Scientist: The target is the toxin YqcG C-terminal domain-containing protein from Bacillota.

Target sequence: MSVNAKGGSKGGTGVKKPYATSRPSYGKGQVEQVWENAKDPITGKVYDPSGVEITWDPTKPRNGQWDMGHIPGEKYSEMHQLYMDDVITKDEFLQWYRNPDNYRPELPSTNRNHKYE

Starting nanobody, numbered sequentially: QVQLVESGGGLVQAGGSLRLSCAASRRIFRSLTIAWFRQAPGKEREFVAKITTSRGETTYGDSVKGRFTISRDNAEYLVYLQMDSLKPEDTAVYYCAATFGFLRGTEASDFNYWGQGTQVTVSS

Predicted structure:
Amino acid sequence: MSVNAKGGSKGGTGVKKPYATSRPSYGKGQVEQVWENAKDPITGKVYDPSGVEITWDPTKPRNGQWDMGHIPGEKYSEMHQLYMDDVITKDEFLQWYRNPDNYRPELPSTNRNHKYE
Amino acid sequence: QVQLVESGGGLVQAGGSLRLSCAASRRIFRSLTIAWFRQAPGKEREFVAKITTSRGETTYGDSVKGRFTISRDNAEYLVYLQMDSLKPEDTAVYYCAATFGFLRGTEASDFNYWGQGTQVTVSS
Repeated sequence: MSVNAKGGSKGGTGVKKPYATSRPSYGKGQVEQVWENAKDPITGKVYDPSGVEITWDPTKPRNGQWDMGHIPGEKYSEMHQLYMDDVITKDEFLQWYRNPDNYRPELPSTNRNHKYE
Repeated sequence: QVQLVESGGGLVQAGGSLRLSCAASRRIFRSLTIAWFRQAPGKEREFVAKITTSRGETTYGDSVKGRFTISRDNAEYLVYLQMDSLKPEDTAVYYCAATFGFLRGTEASDFNYWGQGTQVTVSS
């Protein structure tokens, strides 16, 4: 029981940078724009990187239907580290994270196994 | 801070060639899309070319396609603009510009960081 509020916790708690251990939310309309960007311009269909068609029922949760996969070379861990090291600002990090251009739809199996099919 | 430094501008006769260079900081270089824009006196800034440094994917403006080549040297943290078959119409201040990540667009407003520019003058 000693105090908990005074001087806060031990170092390494409480006062962390935003998103140190959690990802930001996506921006308004970002998911829909990623989907629209991925549509084949002739057929209107969306394909996983493996070539398998993805379908989306937007009346149901997106989770389980398809994932917001990062474009190769646009890794979250790398941009997050730049932010944590103060090489880029929070706003620069969020602008990158919320930019639909950095994503493509992927089947959950593709994304979770880091496969390219 | 992202800082971009252009070099290689100068005076050249029509039909000649120049190569421009854009240097970016080591830590961030592979996380950038880097572009060249140009601005002639009395005109709006025009997209010339862009490259994603991580993947090497390129896009060219219509007025330079077939004559200009953008490329990267990830070991030296440089992007080049090779300009061949130069015309007087190519006379402009050339700017290196950058933003983080992949970018579909080619508008100047899509790029967050800008160099100071280098003058290219093509004499007839």

All structures and binding effects here are computational predictions, with no experimental measurements behind them.

The first mutant combines Arg30Ile in the binder's CDR1 with Phe102Leu in CDR3. Arg30 has no stable contact, while Phe102 rests against target Asp101 and hydrogen-bonds through its backbone to target Glu74 and Asn102. How would you characterise the effect?

Colleague: Predicted binding suffers. Ile30 grazes target Glu78. Leu102 adds contact with target Ile71, but its backbone bond moves from Glu74 to Asn99. Either substitution could be responsible.

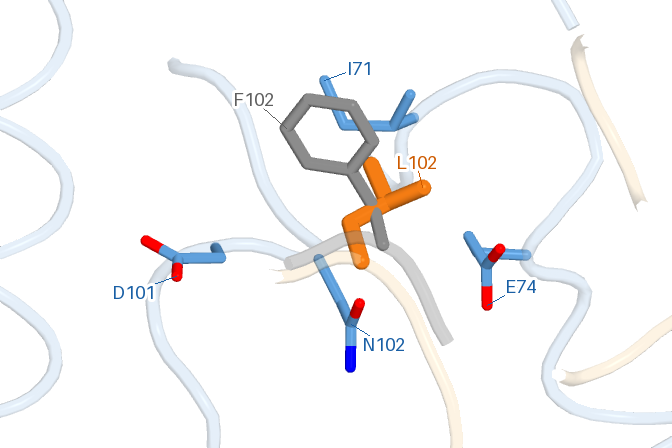
Phe102Leu beside target Ile71, Glu74, Asp101 and Asn102, with the old side chain gray, the new one orange and target residues blue. In every panel, a dashed line is a polar contact in that particular model; the discussion ignores those that don't recur across predictions.

Scientist: Next are Gly101Ser and Arg104Val in CDR3. Gly101 brushes target Glu74, Trp96 and Asn102; Arg104 lies against target Asn37 and Asp101, with a backbone bond to the latter. Is the target held more firmly?

Colleague: No, far less firmly in the prediction, which finds no reliable binding arrangement. Serine may crowd a tight spot, and valine lacks arginine's reach and charge.

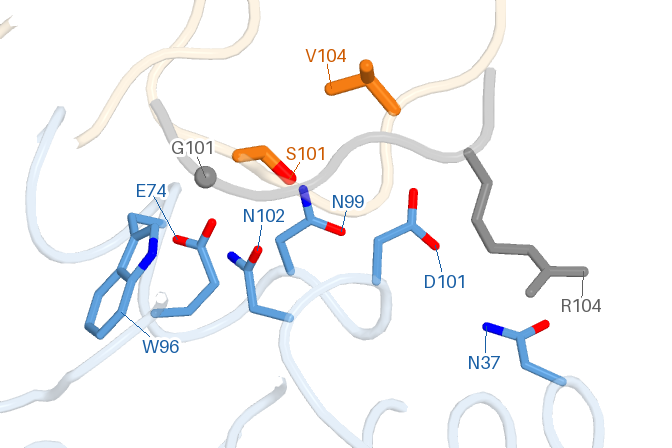
Gly101Ser and Arg104Val laid onto the parent's pose, near target Asn37, Glu74, Trp96 and Asp101.

Scientist: Up, down or flat for Arg30Phe with Tyr113Gln? Arg30 has no regular partner, and Tyr113 in CDR3 leans on and hydrogen-bonds to target Glu92.

Colleague: Down, as modelled. Phe30 finds no partner either, and Gln113 only skims Glu92. Losing the tyrosine's ring and hydrogen bond is a plausible cause.

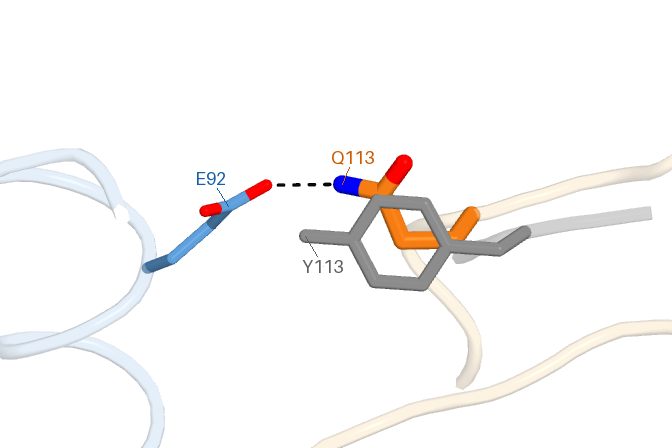
Tyr113Gln beside target Glu92.

Scientist: Arg55 in CDR2 lightly touches target Ile71 and Pro72, and Phe102 lies against target Asp101. Does Arg55Gly with Phe102Ser favour binding or disfavour it?

Colleague: Neither, it seems from the prediction, so the parent sequence stays. Gly55 loses touch, while Ser102 keeps the backbone bonds to target Glu74 and Asn102, and binder Thr53 gains a bond to Glu74. The ring may be dispensable here, or its loss offset.

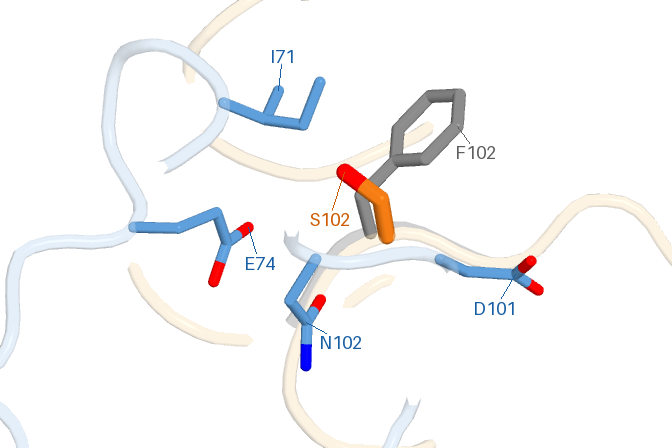
Phe102Ser among target Ile71, Glu74, Asp101 and Asn102.

Scientist: Comment on Leu103Glu with Asn112Tyr, in CDR3. The old residues just reach target Asp101 and Gln95, respectively.

Colleague: The pair is predicted to disfavour binding. Tyr112 settles against Gln95 and Glu103 bonds to target Asn99, but Glu103 also brings negative charge close to Asp101, and binder Phe102 loses its contact there. Repulsion probably outweighs the gains.

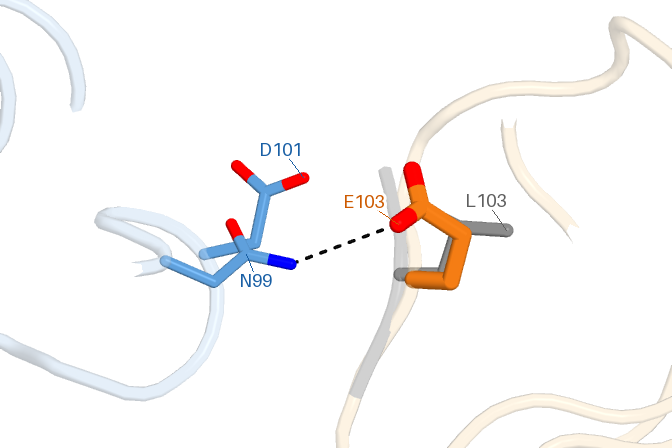
Leu103Glu near target Asn99 and Asp101.

Scientist: What is the effect of Thr53Ser with Arg55Leu in CDR2? Thr53 has no lasting contact, and Arg55 grazes target Ile71 and Pro72.

Colleague: Predicted binding improves, and this becomes the parent sequence. Ser53 hydrogen-bonds to target Glu74, Leu55 nestles against Ile71, and binder Ser54 now bonds to Glu74 and the Pro72 backbone. Leucine likely suits this hydrophobic spot, while the smaller serine may let the loop settle.

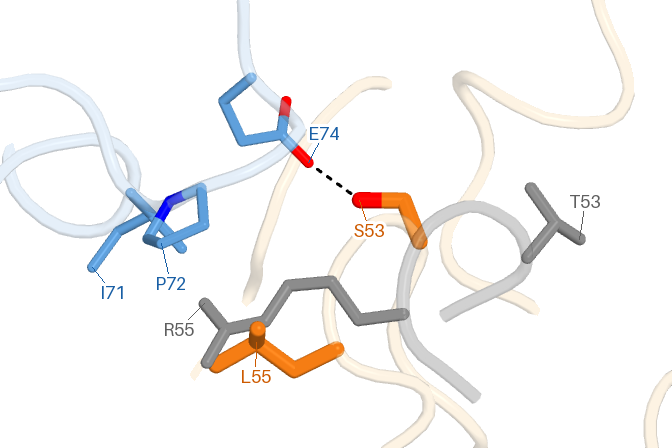
Arg55Leu and Thr53Ser beside target Ile71, Pro72 and Glu74.

Scientist: I'm curious whether Gly101Asp with Leu103Tyr binds more firmly than that parent sequence. Gly101 skims target Glu74, Trp96 and Asn102, and Leu103 skims target Asp101.

Colleague: No, far less firmly by prediction, with no trustworthy placement of the binder. Aspartate would add bulk and like charge near Glu74, though the tyrosine may contribute too.

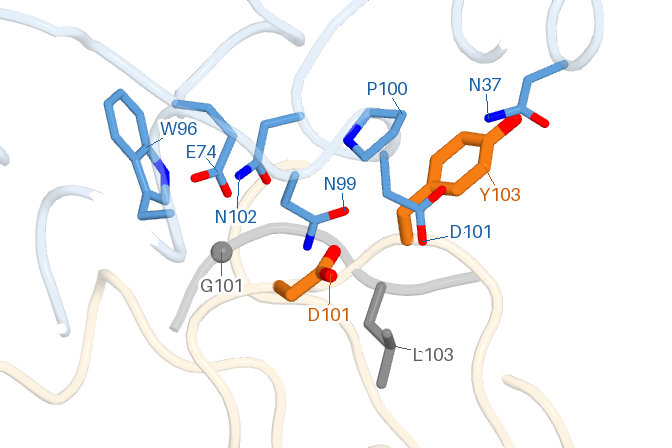
Gly101Asp and Leu103Tyr laid onto the parent's pose, near target Glu74, Trp96, Asp101 and Asn102.

Scientist: Leu55 sits against target Ile71, and Arg104 now has a salt bridge to target Asp101. Up, down or flat for Leu55Asp with Arg104Glu?

Colleague: Sharply down, in the model. Asp55 loses contact, Glu104 retains only the backbone bond to Asp101, and binder Ser54 loses its bond to target Glu74. Acids seem poor matches for both the hydrophobic spot and the aspartate.

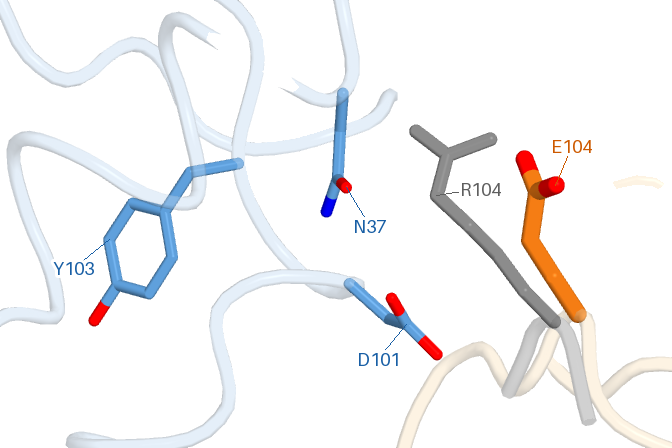
Arg104Glu near target Asn37, Asp101 and Tyr103.

Scientist: Does Thr99Ile with Phe102Tyr in CDR3 favour binding? Thr99 brushes target Gln95, and Phe102 rests against target Glu74 and Asp101.

Colleague: The prediction favours it, and both substitutions are carried forward. Ile99 fits against Gln95, and binder Phe100 gains a backbone bond to that residue. Tyr102 keeps the backbone bonds and also reaches target Ile71. Fuller packing probably helps, though neither change can be credited alone.

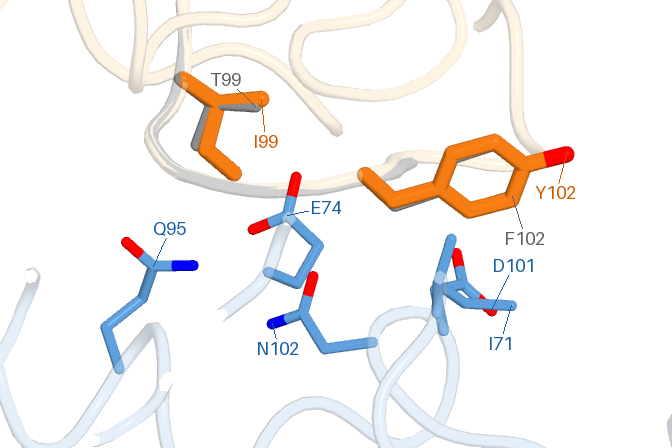
Phe102Tyr and Thr99Ile with target Ile71, Glu74, Gln95, Asp101 and Asn102.

Scientist: Comment on Ser31Lys with Thr33Ser in CDR1. Ser31 makes glancing contact with target Met79 and Leu82, and Thr33 has no consistent partner.

Colleague: Computed binding benefits, so both join the parent sequence. Lys31 lies along target Glu78 and Met79 and forms a salt bridge with Glu78. Its length and charge are the likelier explanation, since Ser33 still has no partner.

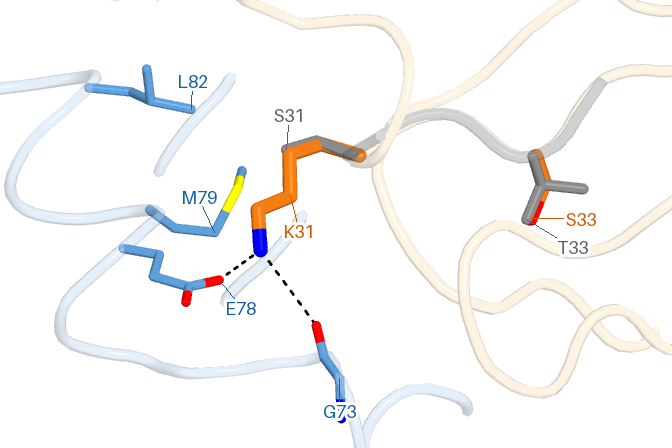
Ser31Lys and Thr33Ser near target Gly73, Glu78, Met79 and Leu82.

Scientist: How would you characterise Phe100His with Gly101Arg? Phe100 sits against target Met79, Ile88 and Glu92, and Gly101 is just within reach of target Glu74, Trp96 and Asn102.

Colleague: Predicted binding suffers badly, and no dependable complex emerges. Histidine is more polar than this largely hydrophobic patch seems to want, and arginine may not fit where glycine does.

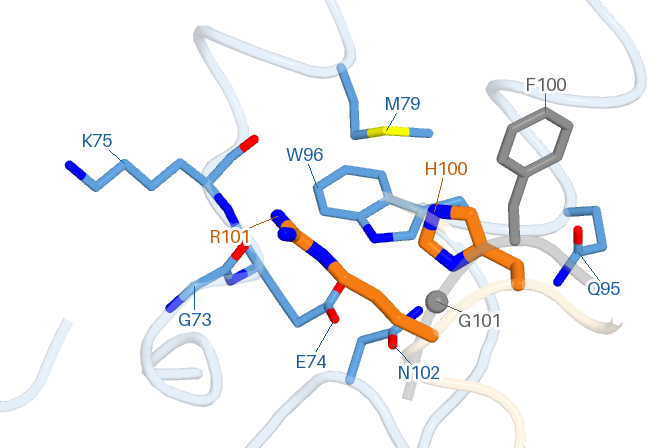
Phe100His and Gly101Arg laid onto the parent's pose, near target Glu74, Met79, Gln95 and Trp96.

Scientist: Does Lys31Val with Ser54Asp hold the target more firmly? Lys31 pairs with target Glu78, and Ser54 bonds to target Glu74 and the Pro72 backbone.

Colleague: No, less firmly, as modelled. Val31 contacts target Glu78, Met79 and Leu82 but cannot form the salt bridge. Asp54 loses the hydrogen bonds, and binder Leu55 leaves target Ile71. Both polar losses may count.

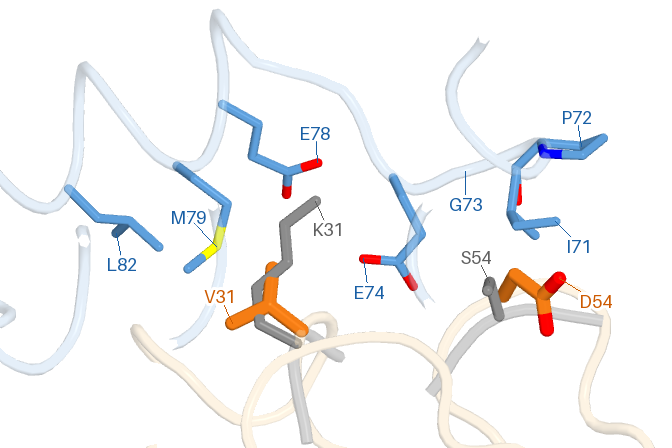
Lys31Val and Ser54Asp near target Pro72, Glu74, Glu78, Met79 and Leu82.

Scientist: Up, down or flat for Ser54Pro with Tyr102Phe? Ser54 bonds to target Pro72 and Glu74, and Tyr102 contacts target Ile71, Glu74 and Asp101.

Colleague: Far down, by prediction. Pro54 touches target Gly73 and Glu74 but cannot donate hydrogen bonds, and Phe102 loses Ile71 and Glu74. Binder Leu55 also slips off Ile71 and Pro72, and Tyr113 loses its bond to target Glu92, suggesting a wider loosening.

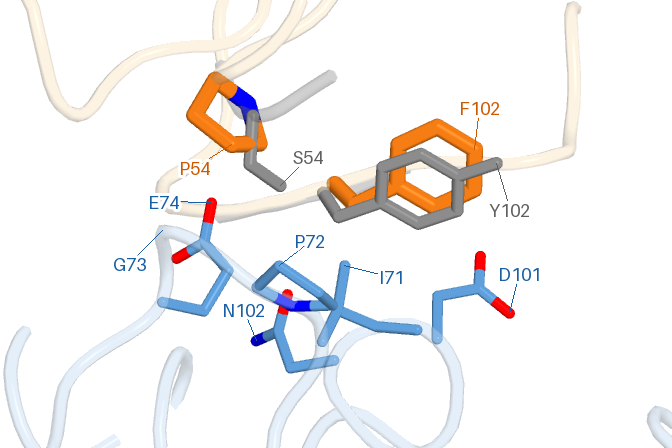
Tyr102Phe and Ser54Pro near target Ile71, Pro72, Glu74 and Asp101.

Scientist: Ile99 rests against target Gln95, and Tyr113 bonds to target Glu92. Does Ile99Leu with Tyr113Trp favour binding or disfavour it?

Colleague: It is predicted to disfavour it. Both new residues still touch the same partners, but Trp113 lacks the hydrogen bond. As with glutamine here, that points to the tyrosine hydroxyl, although Leu99 may share the blame.

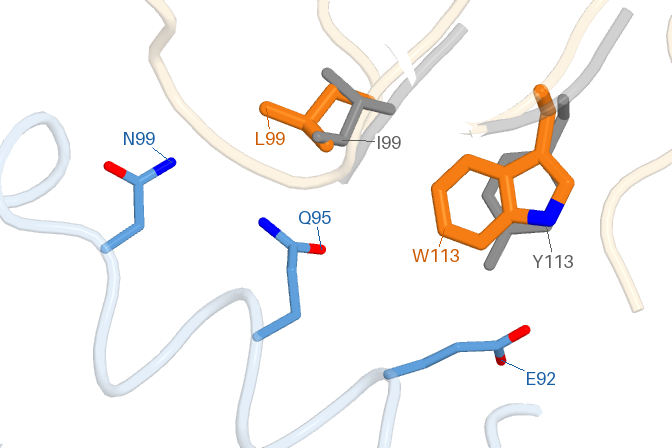
Tyr113Trp and Ile99Leu beside target Glu92, Gln95 and Asn99.

Scientist: Comment on Gly101Arg with Arg104Asn. Gly101 grazes target Glu74, Trp96 and Asn102, while Arg104 contacts target Asn37 and bridges to Asp101.

Colleague: The model strongly disfavours it. Arg101 forms a salt bridge with Glu74, but the binder shifts, Asn104 loses contact, and binder Ser53 loses its bond to Glu74. The new bridge apparently cannot repay that disruption.

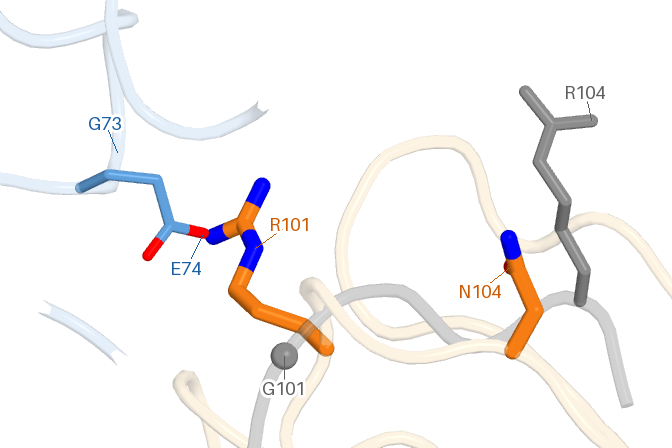
Gly101Arg and Arg104Asn near target Gly73 and Glu74, with the old binder laid onto the new pose.

Scientist: What is the effect of Ser54Phe with Arg104Ser? Ser54 bonds to target Pro72 and Glu74, and Arg104 pairs with target Asp101.

Colleague: Predicted binding suffers. Phe54 touches target Pro72 and Gly73 without hydrogen bonds, and binder Leu55 loses its contacts. Ser104 lacks the salt bridge but still hydrogen-bonds to Asp101, which may limit the damage.

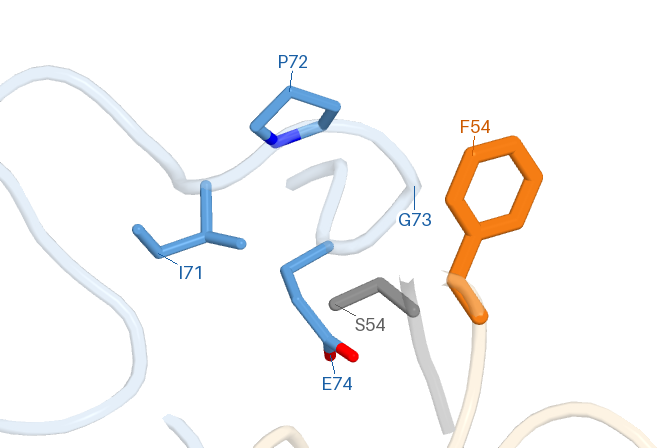
Ser54Phe beside target Ile71, Pro72, Gly73 and Glu74.

Scientist: Arg27 in CDR1 lies against target Val87, and Ile99 against target Gln95. Would Arg27Phe with Ile99Tyr bind more firmly?

Colleague: No, much less firmly in the prediction, with no credible docked structure. Tyrosine may be too bulky at 99, and phenylalanine cannot pair with target Asp85 as Arg27 does in the starting design. The cause remains uncertain.

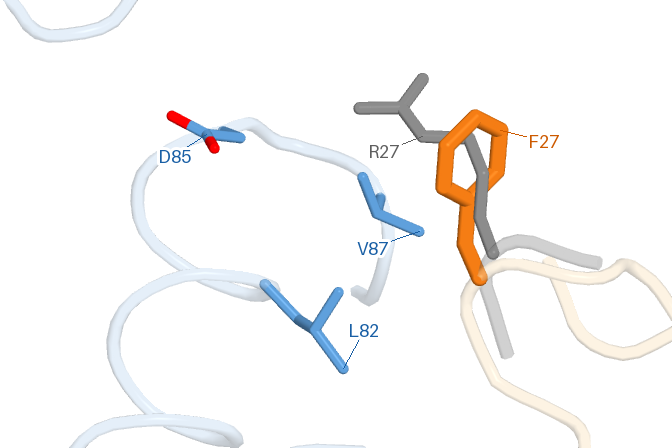
Arg27Phe near target Leu82, Asp85 and Val87.

Scientist: Up, down or flat for Ser53His with Ile99Ser? Ser53 bonds to target Glu74, and Ile99 contacts target Gln95.

Colleague: Steeply down, as computed. His53 keeps the bond, but binder Ser54 loses target Gly73 and Glu74, and Ser99 no longer reaches Gln95. Histidine may crowd its neighbour, while serine seems too small at 99.

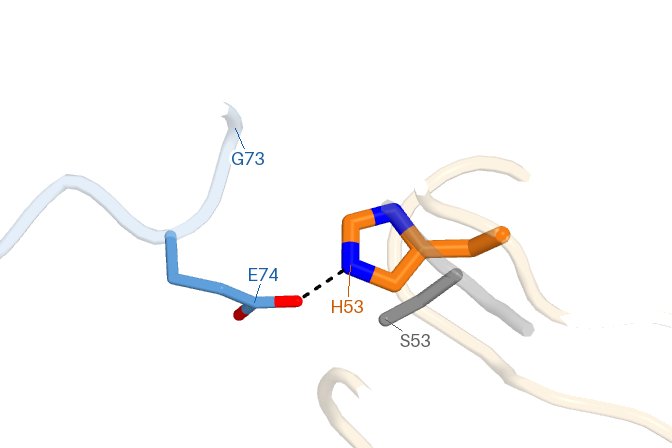
Ser53His beside target Gly73 and Glu74.

Scientist: Which design comes out best, and what does this target want?

Colleague: The best carries Ser31Lys, Thr33Ser, Thr53Ser, Arg55Leu, Thr99Ile and Phe102Tyr. It is predicted to bind far better than the start, with a confidently modelled interface.

Final sequence: QVQLVESGGGLVQAGGSLRLSCAASRRIFRKLSIAWFRQAPGKEREFVAKITSSLGETTYGDSVKGRFTISRDNAEYLVYLQMDSLKPEDTAVYYCAAIFGYLRGTEASDFNYWGQGTQVTVSS

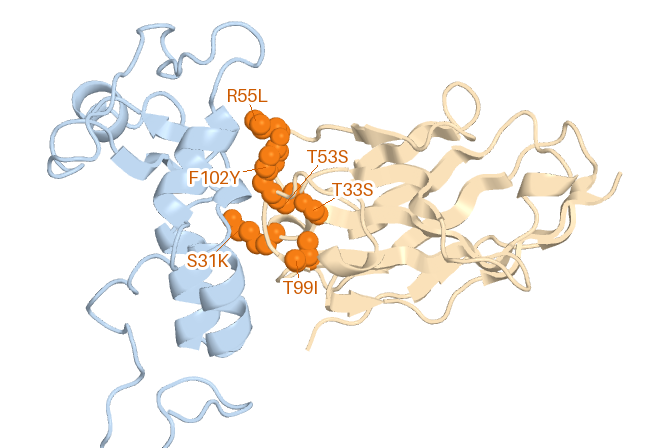
The whole final complex, with the target pale blue, the binder pale orange and side chains that differ from the start as orange spheres.

Colleague: Because the substitutions come in pairs, individual roles are inferred. The predictions favour positive binder residues facing the target's acids, Lys31 at Glu78 and Arg104 at Asp101, and hydroxyls that bond to them, Ser53 and Ser54 at Glu74 and Tyr113 at Glu92. They favour close packing from binder Leu55 and Tyr102 around target Ile71, Ile99 against Gln95, and Phe100 against Met79 and Ile88. Binder Arg27, beside target Val87, seems worth keeping.

They argue against any side chain at binder position 101, acids at 54, 55, 103 or 104, bulky residues at 53 or 54, and replacements for Ile99 that are much larger or smaller.